The antibody Fv described here covered a largely helical surface of a bacterial DUF86 domain-containing protein, where charged and polar side chains lay among a few hydrophobic ones. All structures were modelled, and every effect came from comparing predicted interfaces rather than from measurement.

Target sequence: MQRKTAKYLEDIREAAAAIREFVSGRSLADYRCDAMMRSAVERKFEIIGEAVRRIAAHDPETAARIGDQGRIISFRNVLIHGYDLIDDDEVWRVIHDHLPQLESDIGELLSGK

Starting heavy and light chains: VH: QVQLQESGPGLVAPSQSLSITCTVSGFSLTDYNVNWVRQPPGKGLEWLGMIDHDGEEFYNSALKSRLSISKDNSKSQVFLKMNSLHTDDTARYYCARDDGTIIIYWGQGTTLTVSS VL: DIVLTQSPASLSASVGETVTITCRASGNIFINLAWYQQKQGKSPQLLVYYASRLQDGVPSRFSGSGSGTQYSLKINSLQPEDFGSYYCQHNLQIPYTFGGGTKLEIK

Modelled complex:
Amino acid sequence: MQRKTAKYLEDIREAAAAIREFVSGRSLADYRCDAMMRSAVERKFEIIGEAVRRIAAHDPETAARIGDQGRIISFRNVLIHGYDLIDDDEVWRVIHDHLPQLESDIGELLSGK
Amino acid sequence: QVQLQESGPGLVAPSQSLSITCTVSGFSLTDYNVNWVRQPPGKGLEWLGMIDHDGEEFYNSALKSRLSISKDNSKSQVFLKMNSLHTDDTARYYCARDDGTIIIYWGQGTTLTVSS
Amino acid sequence: DIVLTQSPASLSASVGETVTITCRASGNIFINLAWYQQKQGKSPQLLVYYASRLQDGVPSRFSGSGSGTQYSLKINSLQPEDFGSYYCQHNLQIPYTFGGGTKLEIK
């Protein structure tokens, strides 16, 4: 694993942990009504997507072990430039349906497995 | 008002090195990425690489061994260097800004001719 | 690297006609596709981003469409100022790549 890749994997892990903290004990209804929480979550997904994008550019073998990397990067691209295309309910689904798998993939990579 | 302006040597001999400067105005290099793109005469566009707002460098995989991109944020300048020039490197060289995903603003380009 | 295959390579059409240019990606780019117009001696100009969104100031006779690996640029009711070259470009991931271009000649 390249040195830069380890940094990017740590950035993903920290951002994912922050998202979990931001939404802890909250519902979809809470998410829809709290612009500060939405902005914080969106920022962390931008960080995640950027880190995956950099891993894919510099270390494609490691990136191949991150499931759905193309979709993760595409999500970042929309958040950066297409904010009016953001569906809050879809972001909420990504937190609950997809973030756990990403965290598992990153944990395995950081542990050397 | 966003502007990018390329400046370079115009004519360089084969095997020597190219250095082109992109001078930007109307935005900070700490907020935006700058891409390098070239176009040989009568041919299509080729992405060469990018330096992002944090200073991370990315390169066209086929040209990576010959390319170097750097910047000076305080001077609002981005630099493209290319070693071991061939006549096939004759092209118009552009710098272009993106906001992390989409290239919108392009310089006018500067022509490099590689010839004895 | 994602390869973009653009067709046709060249095209002649009359003012008032409708033309379509296609771009096929070697892998799913999730609508991360842009279209550029380049007039001779000028820099490229963005027309469309995210496959279908028109850049500000671009005439509504331009439209983009597509998903997955197949994308199109359509120009309705061609005007004399539309001649030039057209390029697709993906911005999903690094490296960014361009299609080979389509030269549009107006008769």
């Amino acid at each position: 694993m390249q040195r830069k890749t380890a940094k990017y994997l740590e950035d993903i892990r920290e951002a994912a942990a922050a998202i979990r903290e931001f939404v802890s004990g909250r519902s979809l209804a809470d998410y829809r009504c709290d612009a500060m929480m939405r902005s914080a979550v969106e920022r962390k997904f931008e960080i995640i997507g950027e880190a995956v994008r950099r891993i894919a550019a510099h270390d494609p073998e490691t990136a191949a072990r991150i499931g759905d990397q193309g979709r993760i990067i595409s999500f970042r691209n929309v958040l950066i430039h297409g904010y009016d295309l953001i569906d809050d309910d879809e972001v909420w689904r990504v937190i609950h349906d997809h973030l756990p798998q990403l965290e598992s993939d990153i944990g395995e990579l950081l542990s050397g497995k | 008002q966003v502007q990018l302006q390329e400046s370079g040597p115009g004519l360089v001999a084969p095997s020597q090195s190219l250095s082109i400067t992109c001078t930007v105005s109307g935005f900070s290099l700490t907020d935006y990425n700058v891409n390098w793109v070239r176009q040989p005469p009568g041919k299509g566009l080729e992405w060469l690489g990018m330096i992002d707002h944090d200073g991370e460098e990315f390169y066209n995989s086929a040209l990576k061994s010959r390319l170097s991109i750097s910047k000076d944020n305080s001077k609002s300048q981005v630099f493209l260097k290319m070693n071991s020039l061939h006549t096939d490197d004759t092209a118009r060289y552009y710098c272009a800004r993106d906001d992390g995903t989409i290239i919108i603003y392009w310089g006018q380009g500067t022509t490099l001719t590689v010839s004895s | 690297d994602i390869v973009l295959t653009q067709s046709p390579a060249s095209l002649s059409a009359s003012v008032g006609e409708t033309v379509t240019i296609t771009c096929r990606a070697s892998g799913n780019i999730f609508i991360n596709l842009a279209w550029y117009q380049q007039k001779q001696g000028k820099s490229p100009q963005l027309l469309v981003y995210y496959a279908s969104r028109l850049q500000d100031g671009v005439p509504s006779r331009f439209s983009g469409s597509g998903s997955g690996t197949q994308y199109s640029l359509k120009i309705n009711s061609l005007q004399p100022e539309d001649f030039g070259s057209y390029y697709c470009q993906h911005n999903l991931q690094i490296p960014y790549t361009f299609g080979g271009g389509t030269k549009l000649e107006i008769k």

Residues were numbered sequentially along each chain, not by an antibody convention. In the starting model, heavy CDR-H2 lay against target Arg54, Ala57 and His58. The light chain covered much of the target stretch from Gly70 to Leu85, sharing Asn77 and His81 with heavy CDR-H3. Each variant was made from, and compared with, the best design up to that point, called the current lead.

Light Y49F + light L92N was predicted to bind far more weakly than the starting design. Framework Tyr49 had rested against target His81, while Leu92 in CDR-L3 had packed on target Ser74 and hydrogen-bonded to Asn77 through its backbone. The variant could not be placed on the target with confidence, so its contacts were unknown. Either the missing hydroxyl or the exchange of leucine for a polar amide could have been responsible, and neither was kept.

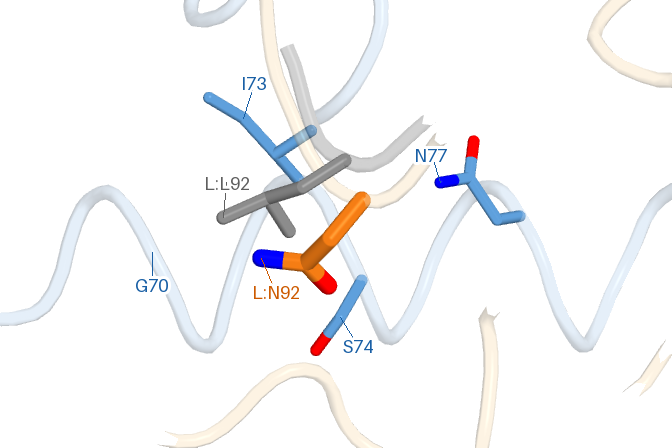
Light L92N is shown near target Gly70, Ile73, Ser74 and Asn77, with the old side chain in gray, the new one in orange and target residues in blue. Only one of the repeated predictions is pictured each time, with dashes for its possible hydrogen bonds; a bond that most other predictions lack is treated as absent in the text.

With heavy M50S + light Y50K, computed binding stayed about the same. Heavy Met50 had only grazed target Arg53, and serine made no lasting contact. Light Tyr50 had hydrogen-bonded to the backbone of target Asn77 and packed on Asn77, His81 and Gly82, whereas lysine reached only His81. Light Arg53 also lost its salt bridge to target Asp84. These losses may have been offset by a new salt bridge from heavy Asp52 to target Arg53 and by light Leu92 packing on Ile73. The starting design remained the current lead.

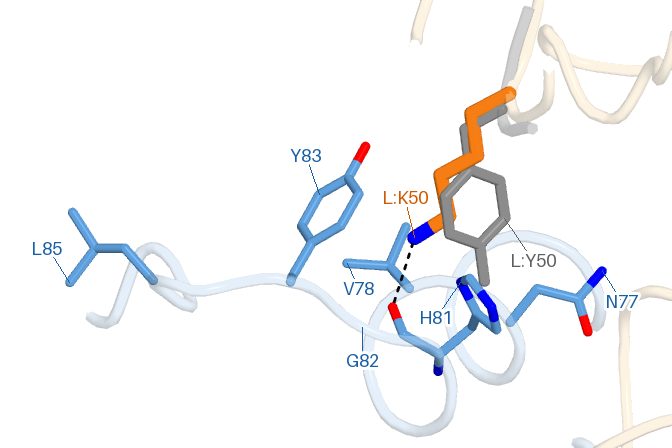
Light Y50K is shown with target Asn77, Val78, His81, Gly82, Tyr83 and Leu85.

Light N32D + light Q93S raised computed binding and became the current lead. In CDR-L1, Asp32 kept the hydrogen bonds that asparagine had made to target Ser74 and Asn77, and added packing on Ser74. A carboxylate is a strong acceptor for hydroxyl and amide donors, which may explain the gain. Gln93 had scarcely reached target Ile73, and Ser93 made no consistent contact. The contacts pointed toward Asp32, although the replacements were not tested separately.

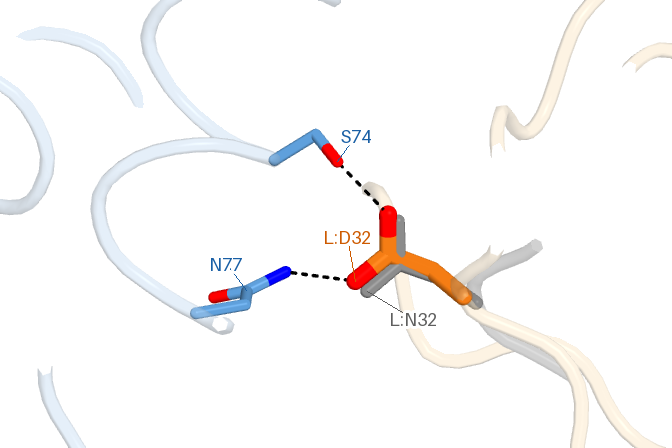
Light N32D is shown beside target Ser74 and Asn77.

Light N91L sent computed binding sharply down and was discarded. Asn91 in CDR-L3 had hydrogen-bonded to target Asn77 through its backbone, and the leucine variant gave no reliable model of the complex. Because leucine offers the same backbone groups, the asparagine side chain may have been needed to hold the loop in shape.

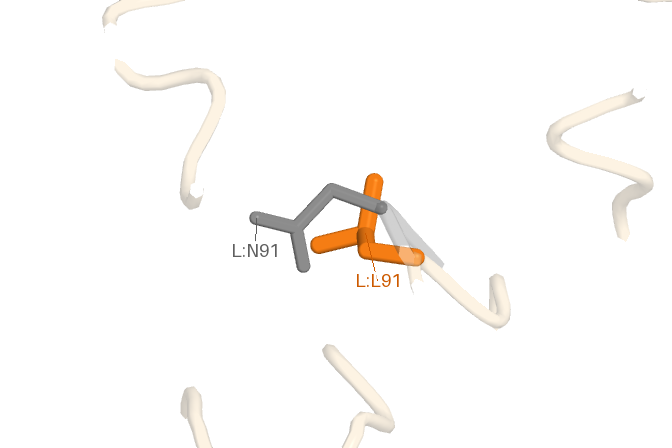
Light L91 replaces asparagine in this view of N91L, with no target residue near enough to be drawn.

Heavy G100Y + light F30W was predicted to bind more weakly, leaving the current lead in place. Gly100 in CDR-H3 had made a backbone hydrogen bond to target Arg76. Tyrosine gave this up for packing on Ile80 and His81, and neighbouring heavy Asp99 lost a hydrogen bond to His81. Light Trp30 covered target Gly70, Arg71 and Ser74 just as phenylalanine had, and light Ser93 came to rest on Ile73. The lost hydrogen bonds suggested a disturbed CDR-H3, but a cost from the tryptophan could not be excluded.

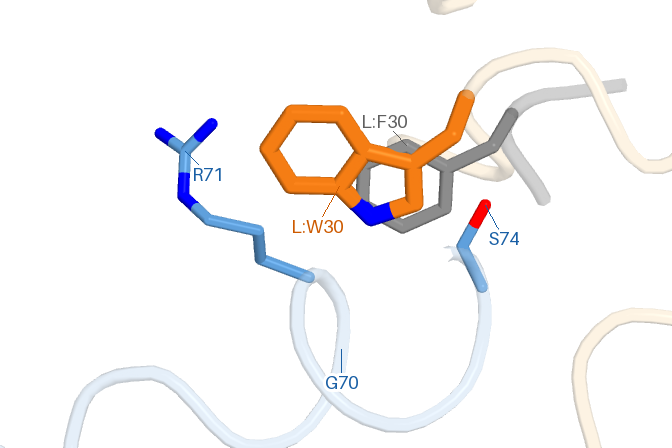
Light F30W is shown against target Gly70, Arg71 and Ser74.

Computed binding for heavy I102L + light I94F went up, and both replacements were carried forward. Leu102 in CDR-H3 packed on target His81 as isoleucine had. In CDR-L3, Ile94 had packed only on target Ala57, whereas Phe94 extended to target Arg53 as well. An aromatic ring can lie along an arginine side chain, making this a plausible source of the gain, though a better fit of the leucine might also have contributed.

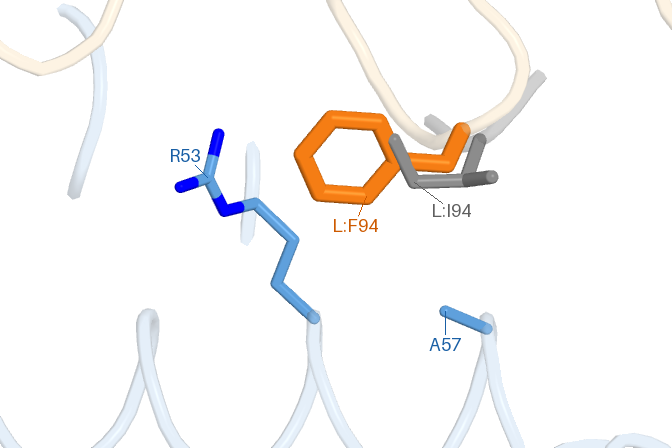
Light I94F is shown with target Arg53 and Ala57.

Heavy M50F + light Y50W was predicted to bind much more weakly and was not retained. Heavy Phe50 made no stable contact where methionine had brushed target Arg53. Light Trp50 packed on target Val78, His81, Gly82 and Leu85, but lacked the tyrosine's packing and hydrogen bond at Asn77. Although heavy Thr101 gained a hydrogen bond to His81, heavy Asp54 lost its salt bridge to target Arg54 and light Tyr49 came away from His81. Either bulkier side chain might have shifted the Fv on the target.

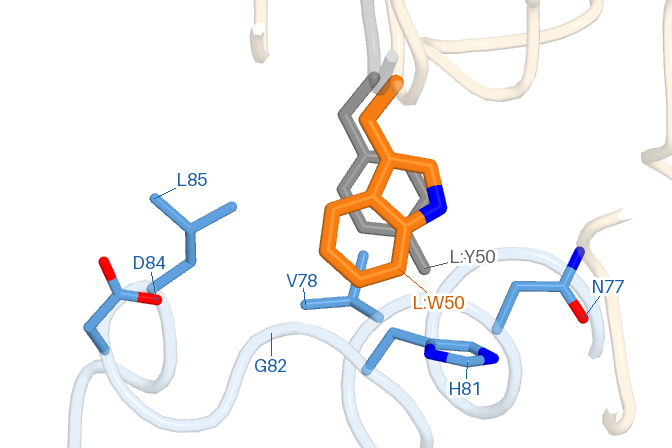
Light Y50W is shown among target Asn77, Val78, His81, Gly82, Asp84 and Leu85.

Heavy F58W on its own lowered computed binding greatly, so phenylalanine stayed. In CDR-H2, Phe58 had packed on target Ala57 and His58, and tryptophan added Arg54. Elsewhere, light Tyr49 left target His81, heavy Asp99 exchanged its hydrogen bond to His81 for one involving the backbone, and light Ile31 met target Val78. The local contacts did not explain so large a fall, although the distant changes hinted that the larger ring had altered how the Fv sat.

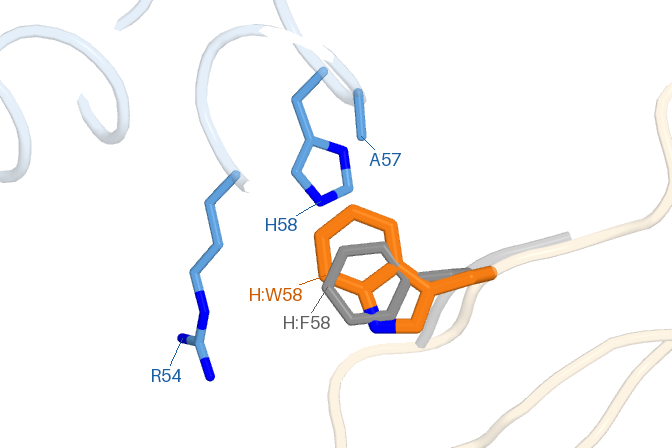
Heavy F58W is shown next to target Arg54, Ala57 and His58.

For heavy L102V + light L92V, computed binding dropped steeply, and the current lead stood. Heavy Leu102 had packed on target His81, while light Leu92 had packed on Ile73 and Ser74 and made a backbone hydrogen bond to Asn77. No trustworthy arrangement of the complex emerged for the variant. Valine is shorter and branches nearer the backbone, so it may have fallen short at either site. As with L92N, a second replacement prevented the loss from being assigned to position 92.

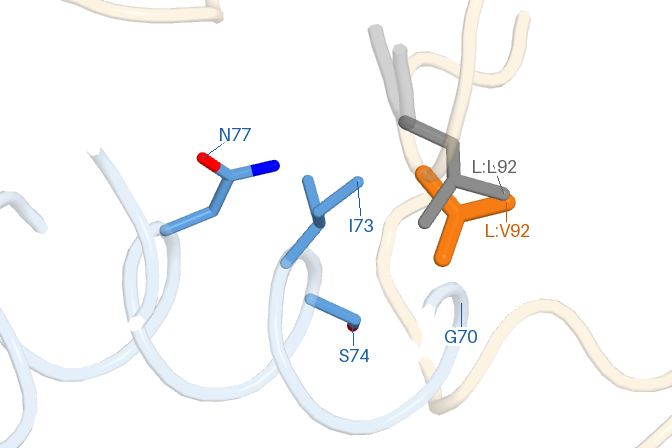
Light L92V is shown near target Gly70, Ile73, Ser74 and Asn77.

Light D32L was predicted to bind far more weakly and was set aside. Leucine packed on target Ile73, Ser74 and Asn77 but could not reproduce the aspartate's hydrogen bonds to Ser74 and Asn77. Light Phe30 gained a backbone hydrogen bond to Ser74 while losing its packing there and on Arg71, and light Tyr49 lost contact with His81. This polar patch apparently needed a hydrogen-bonding partner, for which a hydrophobic side chain of similar size was no substitute.

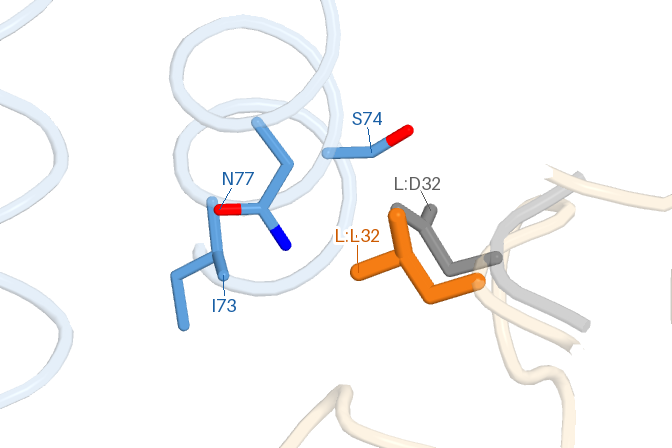
Light D32L is shown with target Ile73, Ser74 and Asn77.

Heavy E57D + light S93T left computed binding essentially unchanged and was not adopted. Before and after these conservative replacements, heavy position 57 only skimmed target His58, and light position 93 only skimmed Ile73. Heavy Thr101 gained packing on target His81, while heavy Glu56 lost a salt bridge to Lys4. Both replaced positions seemed peripheral.

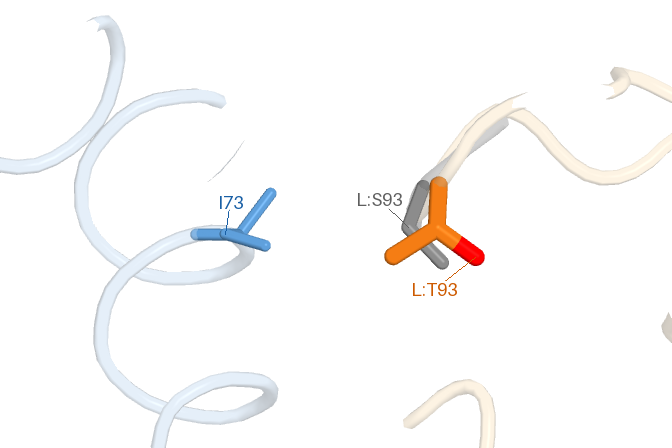
Light S93T is shown beside target Ile73.

Light Y50F was predicted to bind more tightly and became the current lead. Removing the hydroxyl from this CDR-L2 residue cost the hydrogen bond to the backbone of target Asn77. The ring nevertheless kept its packing on Asn77, Val78 and His81 and now also reached Gly82 and Leu85. As the only replacement, it showed that the hydrogen bond was dispensable in the model, perhaps because the plain ring settled better against valine and leucine. Lysine and tryptophan had both lost touch with Asn77, though each had been accompanied by a heavy-chain replacement.

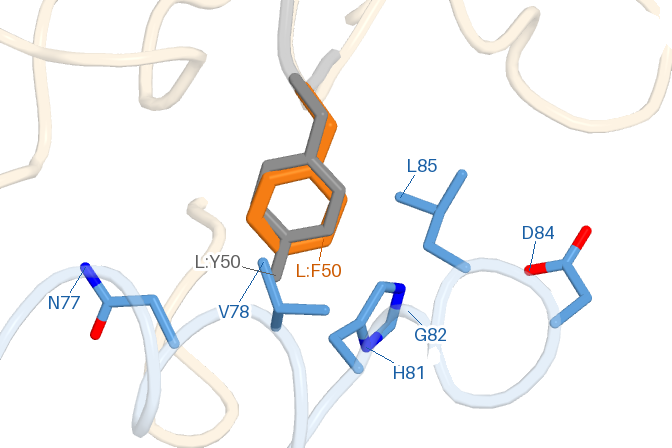
Light Y50F is shown among target Asn77, Val78, His81, Gly82, Asp84 and Leu85.

With heavy F58A + heavy L102Q, computed binding went down, and neither replacement was kept. Alanine did not maintain the phenylalanine's packing on target Ala57 and His58, nor glutamine the leucine's packing on His81. Heavy Glu56 also lost its hydrogen bond to His58. The loss of hydrophobic contact at both sites offered a likely explanation, but their shares could not be separated.

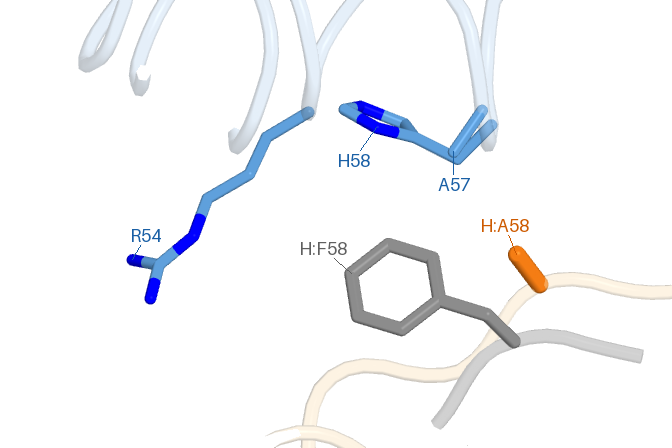
Heavy F58A is shown with target Arg54, Ala57 and His58.

Light Q55E made no appreciable difference to computed binding, and the current lead was unchanged. Neither glutamine nor glutamate at this CDR-L2 position held a contact with the target, so the added charge presumably had no partner there. Heavy Asp99 gained packing on target His81 without evident benefit.

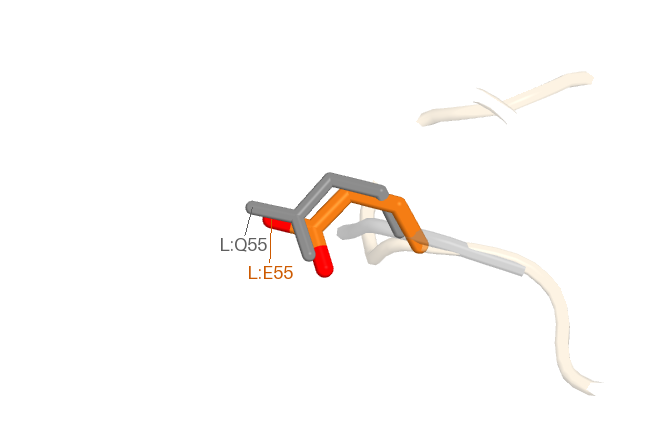
Light Q55E is shown without target residues, none being close enough to draw.

Heavy G100N was predicted to bind more weakly, so glycine was retained. Like tyrosine before it, asparagine packed on target Ile80 and His81 at the expense of the backbone hydrogen bond to Arg76, although it formed another to His81. Light Ile31 met target Val78, and heavy Asp52 moved away from the like-charged target Glu50, but light Tyr96 lost its hydrogen bond to target Arg53. Together, the tyrosine and asparagine variants suggested that glycine let CDR-H3 approach Arg76 in a way that larger residues did not.

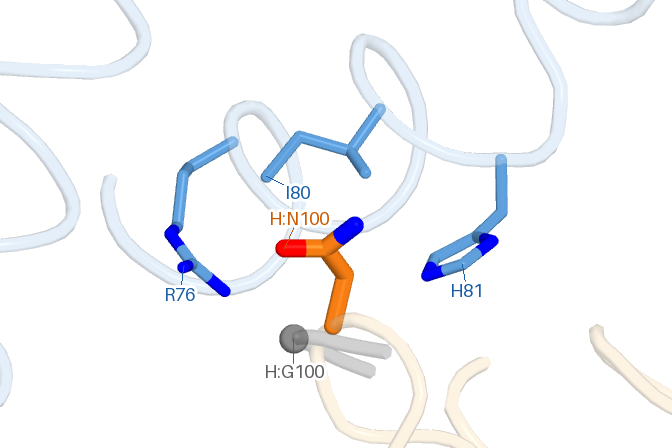
Heavy G100N is shown near target Arg76, Ile80 and His81.

Light N91Q cut computed binding severely and was not kept. Glutamine preserved the amide but made only marginal contact with target Asn77, and the backbone hydrogen bond was gone. Since both a hydrophobic residue of similar size and a longer amide had fared poorly, this position probably depended on asparagine's particular length and polarity.

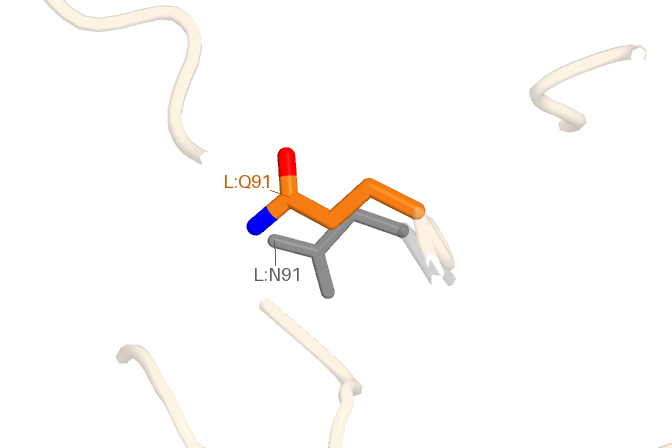
Light N91Q is shown with no target residue within drawing range.

The best design overall carried heavy I102L with light N32D + Y50F + Q93S + I94F. It was predicted to bind far more tightly than the starting design, and its interface was modelled with confidence.

Final heavy and light chains: VH: QVQLQESGPGLVAPSQSLSITCTVSGFSLTDYNVNWVRQPPGKGLEWLGMIDHDGEEFYNSALKSRLSISKDNSKSQVFLKMNSLHTDDTARYYCARDDGTLIIYWGQGTTLTVSS VL: DIVLTQSPASLSASVGETVTITCRASGNIFIDLAWYQQKQGKSPQLLVYFASRLQDGVPSRFSGSGSGTQYSLKINSLQPEDFGSYYCQHNLSFPYTFGGGTKLEIK

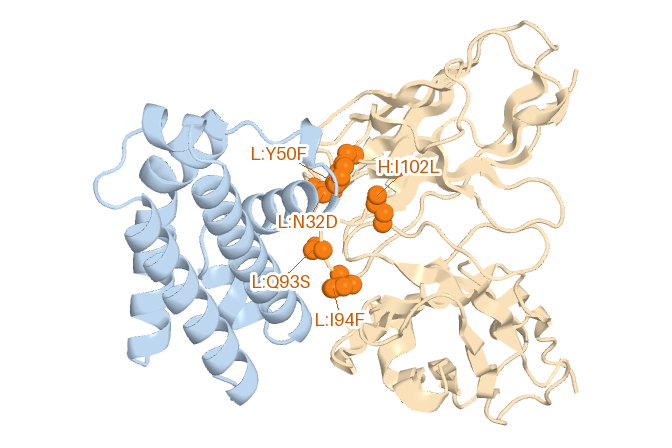
The whole final complex is shown with the target in pale blue, the binder in pale orange and the side chains that differ from the start as orange spheres.

The predictions favored a polar centre around target Ser74 and Asn77, served by a hydrogen-bonding aspartate at light 32 and by asparagine at light 91. Around it they favored well-fitted hydrophobic side chains: phenylalanine at light 50 over target Asn77, Val78, His81, Gly82 and Leu85, and at heavy 58 over Ala57 and His58. Paired replacements gave less direct support to phenylalanine at light 94 against target Arg53 and Ala57, leucine at light 92 against Ile73 and Ser74, and leucine at heavy 102 against His81. Glycine was preferred at heavy 100, where the backbone bonded to target Arg76. Salt bridges from heavy Asp52 and Asp54 to target Arg54, and from light Arg53 to target Asp84, persisted in the best design, although those binder positions were never varied.

The predictions argued against leucine at light 32, leucine or glutamine at light 91, and added bulk at heavy 100. Every variant that introduced tryptophan lowered computed binding, as did those that placed valine or a polar amide at light 92 or heavy 102, though only heavy F58W was tested alone. Conservative changes at heavy 57, light 55 and light 93 made little difference, and extra packing tended not to help when it displaced existing interactions.